The target was the At1g61320/AtMIF1 LRR domain-containing protein from Triticinae.

Target sequence: MTYNHWPCDENPLVLGFVPQLWKLSLANANLSGKILNLSKLLANAPTVSDLYLDFLSEKIWVQPECPKVLAPVLAKLRFLNLDHHPEECDISWTMFVLEAAPHIEELCITVWDHKCRMESQKSFSEISDVKWEPSDPHFKHKNLARLIIYGFQSDGNFTGYIRCVIQAAVNIREVSLHDRKVCEFCAEKFPHMEVRPSSYPRTTEEVELLRKKMTAASASTSPDILFHS

Starting minibinder sequence: SAEDERGMRRVRAQVREMHREGIFSRYPLRRFLRVVEEDRVIGATYKLIPLPDGSTLLILQFVDVRGRLLLYLMPEQ

Predicted starting complex, target first:
Amino acid sequence: MTYNHWPCDENPLVLGFVPQLWKLSLANANLSGKILNLSKLLANAPTVSDLYLDFLSEKIWVQPECPKVLAPVLAKLRFLNLDHHPEECDISWTMFVLEAAPHIEELCITVWDHKCRMESQKSFSEISDVKWEPSDPHFKHKNLARLIIYGFQSDGNFTGYIRCVIQAAVNIREVSLHDRKVCEFCAEKFPHMEVRPSSYPRTTEEVELLRKKMTAASASTSPDILFHS
Amino acid sequence: SAEDERGMRRVRAQVREMHREGIFSRYPLRRFLRVVEEDRVIGATYKLIPLPDGSTLLILQFVDVRGRLLLYLMPEQ
Repeated sequence: MTYNHWPCDENPLVLGFVPQLWKLSLANANLSGKILNLSKLLANAPTVSDLYLDFLSEKIWVQPECPKVLAPVLAKLRFLNLDHHPEECDISWTMFVLEAAPHIEELCITVWDHKCRMESQKSFSEISDVKWEPSDPHFKHKNLARLIIYGFQSDGNFTGYIRCVIQAAVNIREVSLHDRKVCEFCAEKFPHMEVRPSSYPRTTEEVELLRKKMTAASASTSPDILFHS
Repeated sequence: SAEDERGMRRVRAQVREMHREGIFSRYPLRRFLRVVEEDRVIGATYKLIPLPDGSTLLILQFVDVRGRLLLYLMPEQ
């Protein structure tokens, strides 16, 4: 086993050949710069089954890649956890990951928008307008069993995303939704910053309306949709 | 096996010492103790790499009973 390279350049996410790497946890995804390229990140570690990426609420663009390019490096992926994903960035890019990674069993996304790490990059918005387009409009995912979202809000972006996942994931059993929390660093650094009101559902009626929106087109798939307090 | 259990006990002690020494601070000690137990970790090494912005990159490498690697890349102060 020849694992003798530690990341120490501007792109510390470029790994040398890492045989038998099973779990990779990257607690700062901006170490790759403004654009995260998954096929390059995992080029020398195609054995990874558990991937954790912490975006630190940085506006990092995940490069859209066709499933053919991604499939070799995502072949073993079972668990994907995306932490501190910025609210301003569309989470729909994860759909091309699902298309390329047939063995994913669980997807966890923590969405956390805060100002304590003010963005200085201007070109990020130019990249954020790119949306994932499925290579197969009839794509189905057979192994995804759980979708977990922290920082869910009652808007069309979240409900549309969840509906798309439920339609694609024919064996999904659970969608677990959690409200956002206020960033402690933002509260200290910007004490006069207004906190946006949560649109997270509080009543049984609100919850049932959202369940109907999420499952409206899904005749054959019926996951448990759980709203946690 | 008894050797694996000794290895896991050694790694738990190493992780507690690293935490006491301030080697990692972004994640709770409990998280890594649970990793050792659930993923059957029998070896641990770490490296601290200074970054150009003045922060430090912690690279924590675990090895499990099957010789598989778990790699944690964490920016620290």

All structures and binding outcomes described here were computed, not measured.

After replacement of Tyr72 to Asn in its third strand, the binder showed a predicted loss in affinity relative to the starting design, the first baseline. Asn72 still lay against target Ser25, but neighbouring binder leucines lost contact with target Met1, Trp22 and Leu24, although Leu71 reached target Leu21. The tyrosine ring may have helped seat the strand.

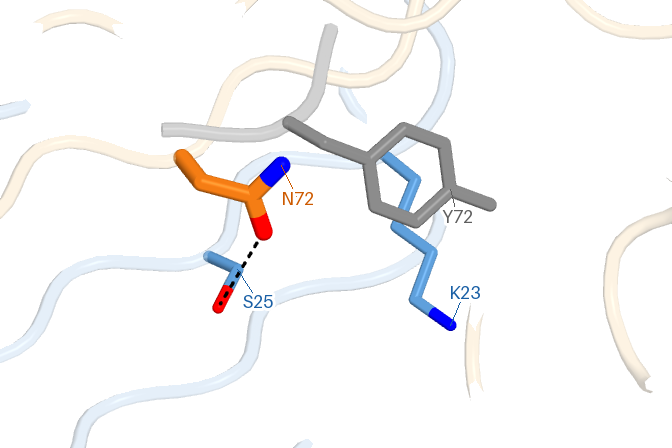
Tyr72 to Asn beside target Lys23 and Ser25, with the old side chain gray, the new one orange and target residues blue. The close-ups each come from a single predicted structure, whose polar contacts are dashed; the description keeps to bonds found in a majority of the models.

When Leu69 to Phe was introduced in the same strand, the modelled complex was tighter, and this variant became the baseline. The ring exchanged target Met1 for Val18 while staying against Gln20 and Leu21. A backbone hydrogen bond to target Lys23 disappeared, so improved hydrophobic packing plausibly outweighed that loss.

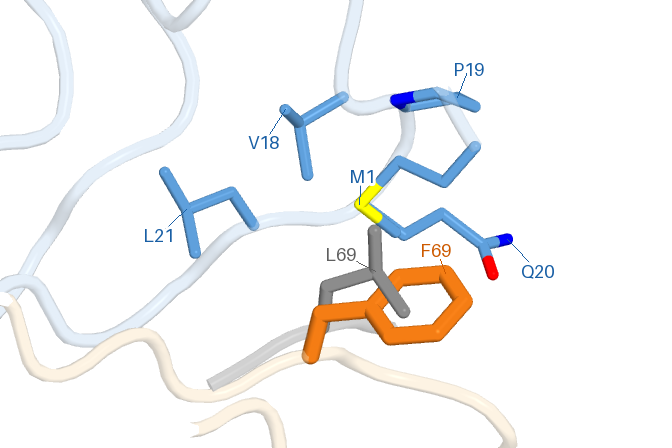
Leu69 to Phe, with target Met1, Val18, Pro19, Gln20 and Leu21.

According to the structural model, Tyr72 to Val greatly decreased binding. Tyrosine had rested on target Ser25, whereas the valine variant could not be placed reliably on the target. Since both a small polar and a small hydrophobic residue fared worse, this position probably benefited from a large ring.

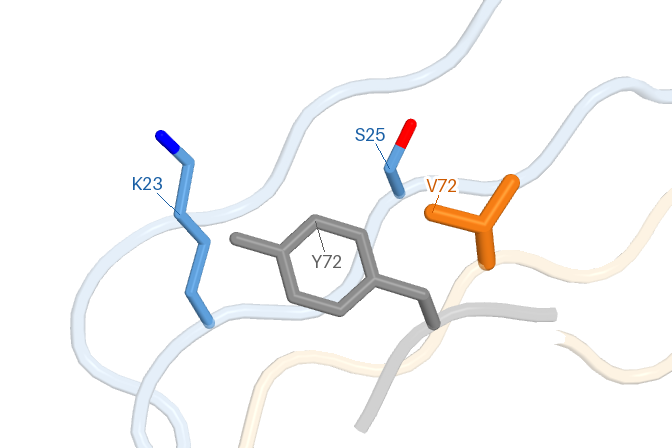
Tyr72 to Val, with target Lys23 and Ser25.

Set against the baseline, Gly67 to Ser was predicted to bind much more weakly. This third-strand glycine had only grazed target Gln20, yet the variant had no dependable binding arrangement. Glycine permits backbone angles and close approaches that other residues resist, which may have mattered more than its contact.

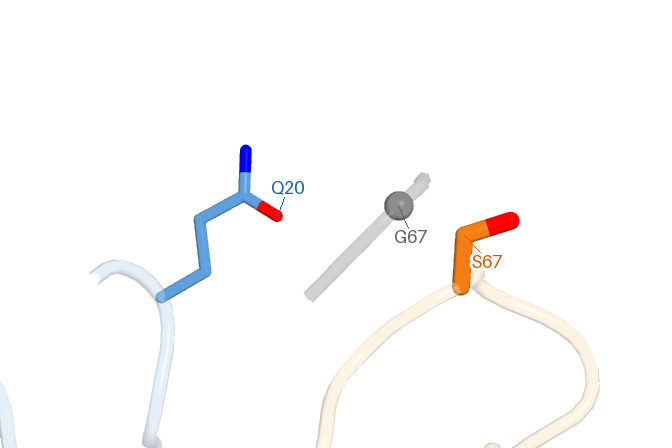
Gly67 to Ser, near target Gln20.

After Gly67 to Asn, the binder showed a large loss in predicted affinity. Asparagine also merely brushed target Gln20, but the binder shifted, separating its Arg26 from target Leu56 and breaking the hydrogen bond from its Tyr27 to target Asp54. Both replacements suggested that a side chain here was hard to accommodate.

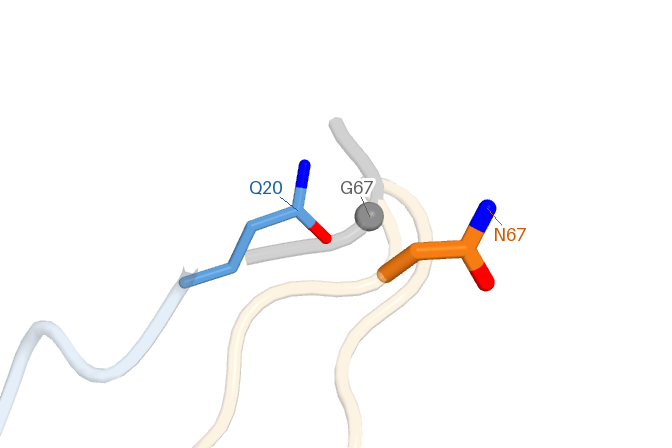
Gly67 to Asn, near target Gln20.

When Ile59 to Val in the second strand and Arg66 to Gly in a loop were introduced together, the computed complex was far weaker. The shorter valine lost isoleucine's contact with target Tyr3, and the binder moved, again releasing target Leu56 and Asp54. Position 66 had no persistent target contact in either form. Lost packing or a looser loop could have been responsible.

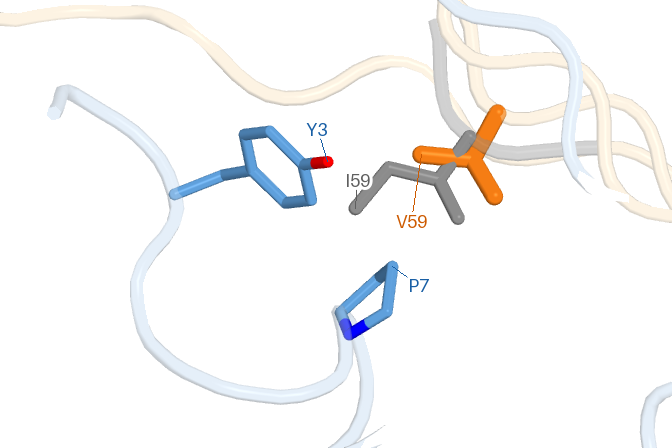
Ile59 to Val, with target Tyr3 and Pro7.

In the structural model, Arg26 to Glu in a loop, combined with Leu73 to His in the third strand, sharply decreased binding. Glu26 gave up target Leu56. His73 kept the contact with target Leu26 and the backbone bonds to Ser25 and Ala27, and also reached Trp6 and Leu13. The repositioned binder gained interactions with target Trp22, Lys23 and Ser25 but lost its bond to Asp54. Placing polar histidine among hydrophobic residues may have been costly, although the two replacements were not separated.

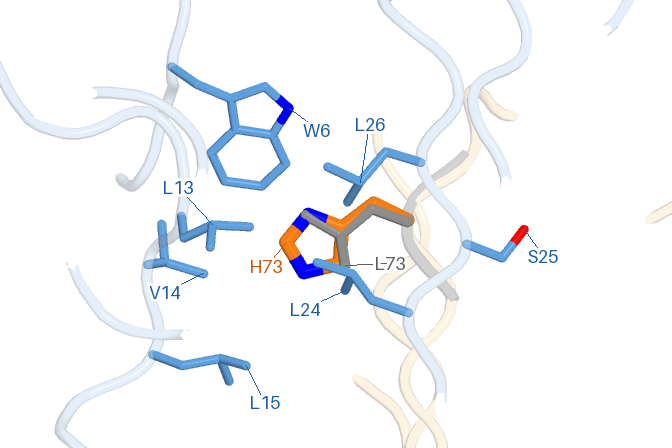
Leu73 to His, among target residues including Trp6, Leu13, Leu15 and Leu26.

Compared with the baseline, Leu73 to Ile gave stronger predicted binding and was carried forward alongside Phe69. Isoleucine preserved leucine's interactions and added target Leu13. Elsewhere, binder Asp64 met target Trp22 and binder Phe69 formed the backbone bond to target Lys23, while the links to target Leu56 and Asp54 disappeared. A β-branched hydrophobic residue probably suited both the strand conformation and this leucine-rich surface.

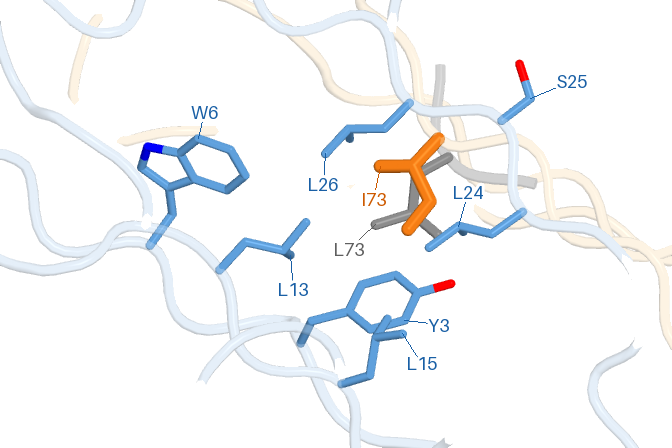
Leu73 to Ile, among target residues including Tyr3, Trp6, Leu13 and Leu26.

After Asp39 to Arg in the second helix, predicted affinity fell far below that of the new baseline. Aspartate had lain against target Trp22 and formed a salt bridge with Lys23, whereas the variant yielded no trustworthy complex. The reversal presumably turned attraction to that lysine into repulsion.

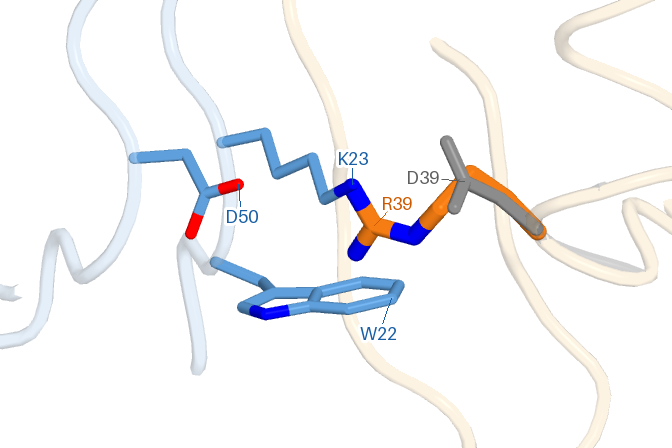
Asp39 to Arg, with the variant superimposed on the earlier design's pose, beside target Trp22, Lys23 and Asp50.

When Phe69 to Ser and Leu71 to Lys were introduced in the third strand, the modelled complex was weaker. Both positions kept their backbone hydrogen bonds, and Ser69 still touched target Leu21, but Lys71 lost leucine's packing against target Met1 and Leu24. The binder shifted, regaining target Leu56 and Asp54 while its Ile73 left target Leu13. Backbone pairing apparently could not compensate for making this pair polar.

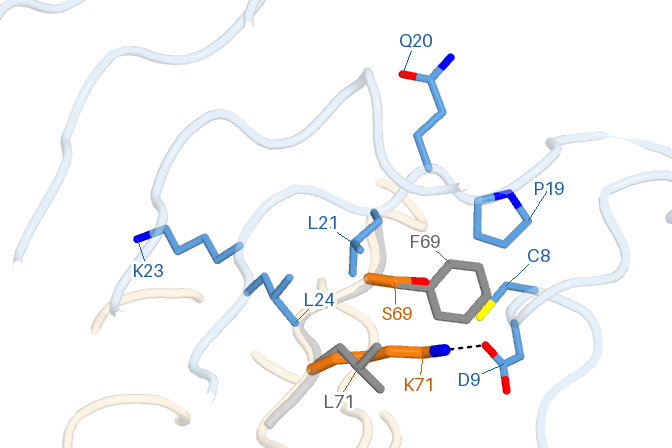
Phe69 to Ser and Leu71 to Lys, with the old binder superimposed on the new pose, near target residues including Gln20, Leu21, Lys23 and Leu24.

According to the model, the loop replacements Arg26 to Lys and Asp53 to Asn left binding essentially unaffected, and neither was retained. Arg26 had sat near the like-charged target Arg117, and Asp53 had only skimmed target Asn30. Neither new residue made a lasting contact, consistent with peripheral roles, although the binder moved and its Ile73 lost target Leu13.

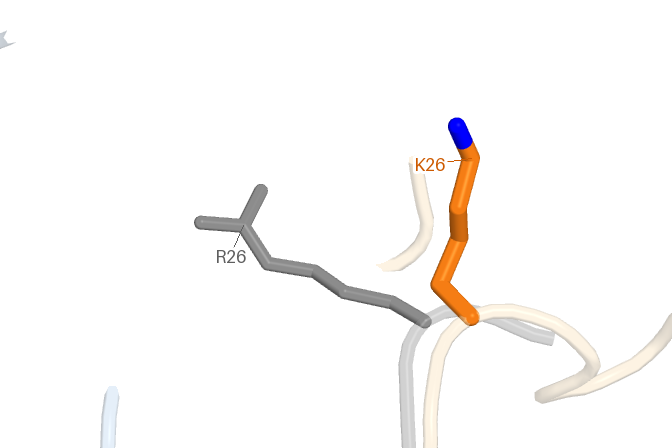
Arg26 to Lys, with the old binder superimposed on the new pose and no target residue near enough to draw.

Relative to the baseline, Arg30 to His in the second helix was predicted to bind more weakly. Neither residue engaged the target consistently. Binder Asp64 lost its contact with target Trp22, but the contacts offered no direct explanation at the replaced position.

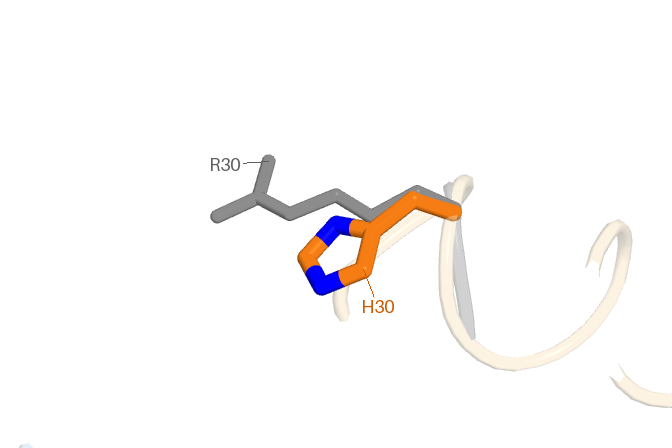
Arg30 to His, with the old binder superimposed on the new pose and no target residue within drawing range.

After Asp39 to Met, the binder showed a large loss in computed affinity. Methionine still lay against target Trp22 but could not form the salt bridge with Lys23, and the shifted binder's Asp64 also left Trp22. Together with the arginine variant, this pointed to negative charge as the valuable feature of position 39.

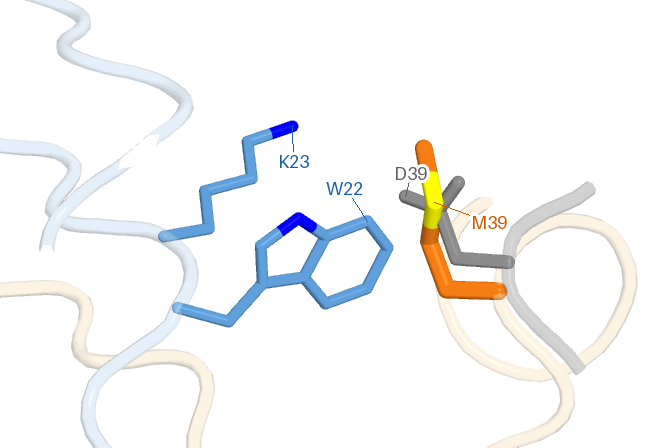
Asp39 to Met, with target Trp22 and Lys23.

When Phe69 to Val was introduced with the loop replacement Glu76 to Ala, the predicted complex was tighter, and both entered the baseline. Phe69 had by then packed only against target Leu21, whereas valine also reached Val18 and Gln20 and kept the backbone bonds. As the binder resettled, its Leu71 gained target Leu21. Position 76 had no stable contact before or after. Compact, strand-favoring valine may have fitted more closely, but a contribution from Ala76 could not be excluded.

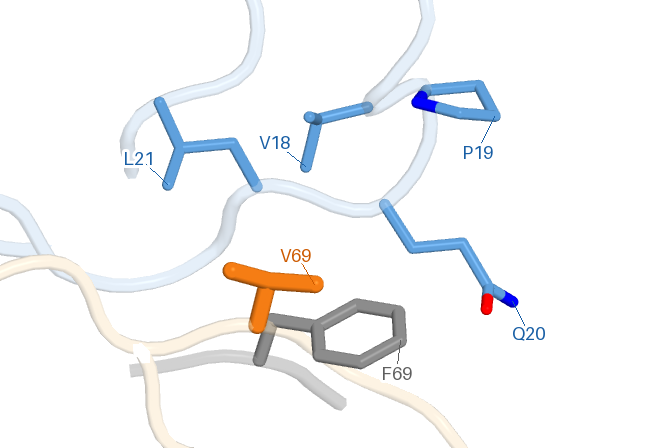
Phe69 to Val, with target Val18, Pro19, Gln20 and Leu21.

According to the structural model, Leu71 to Phe decreased binding. The ring retained target Leu15 and Leu21 and reached Met1 and Val18, but lost Leu24, while the backbone bonds to target Lys23 and Ser25 persisted. Leucine's shape seemed to suit this hydrophobic patch better than a broader ring did.

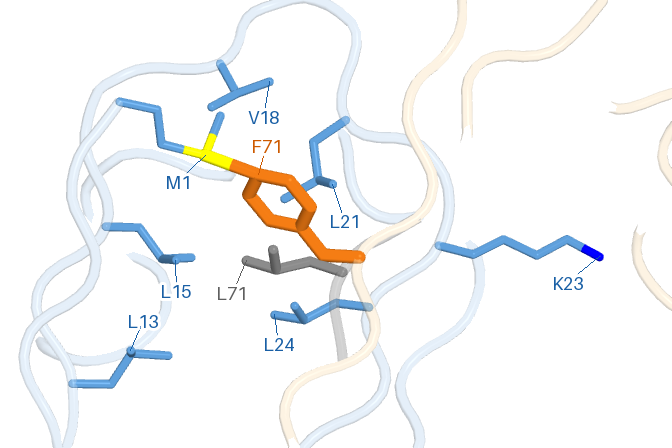
Leu71 to Phe, among target residues including Met1, Leu15, Val18, Leu21 and Leu24.

Against the baseline, Arg26 to His with Leu70 to Phe was about equivalent in predicted binding, and the pair was not kept. His26 lost the salt bridge that arginine had by then formed with target Glu119, while Phe70, in the third strand, covered target Trp22 and Lys23 as leucine had. The binder shifted so that its Arg31 met target Tyr52, while its Asp39 and Ile49 left target Trp22 and Tyr3, respectively. These changes may have been minor or may have offset one another.

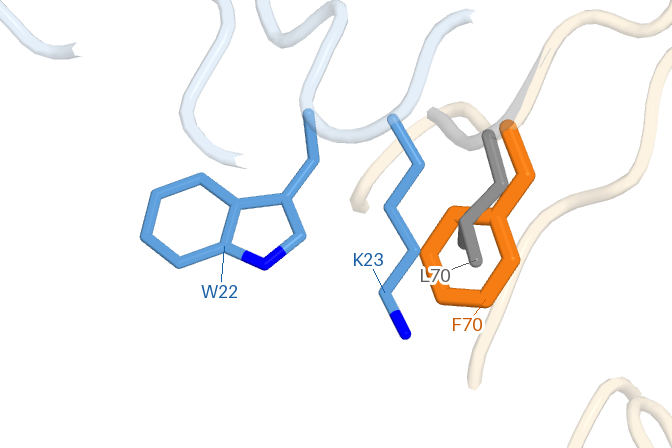
Leu70 to Phe, with target Trp22 and Lys23.

The best design overall differed from the start by Leu69 to Val, Leu73 to Ile and Glu76 to Ala. It was predicted to bind far better than the starting design, with a confidently modelled interface.

Final sequence: SAEDERGMRRVRAQVREMHREGIFSRYPLRRFLRVVEEDRVIGATYKLIPLPDGSTLLILQFVDVRGRVLLYIMPAQ

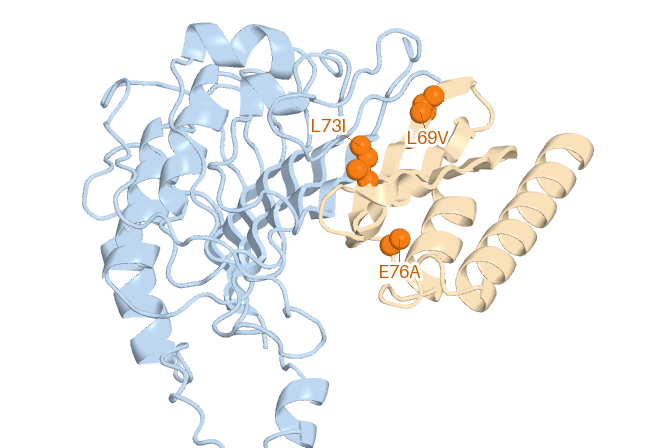
The whole final complex, with the target pale blue, the binder pale orange and the changed side chains Val69, Ile73 and Ala76 as orange spheres.

Overall, the predictions favored a binder whose third strand paired with the target backbone, through position 69 at target Gln20, Trp22 and Lys23, position 71 at Lys23 and Ser25, and position 73 at Ser25 and Ala27. These positions did best with aliphatic side chains: valine at 69 against target Val18 and Leu21, leucine at 71 against Leu15, Leu21 and Leu24, and isoleucine at 73 against Leu13 and Leu26. Around this core, the models favored binder Asp39 opposite target Lys23, glycine at 67, tyrosine at 72, arginine at 30 and, less certainly, Ile59 against target Tyr3. Binder positions 26, 53 and 70 tolerated some paired replacements. The predictions argued against removing or reversing the charge at 39, adding a side chain at 67, shrinking Tyr72 or enlarging Leu71 to a ring and, on the evidence of combined replacements only, against polar residues on the strand's hydrophobic face.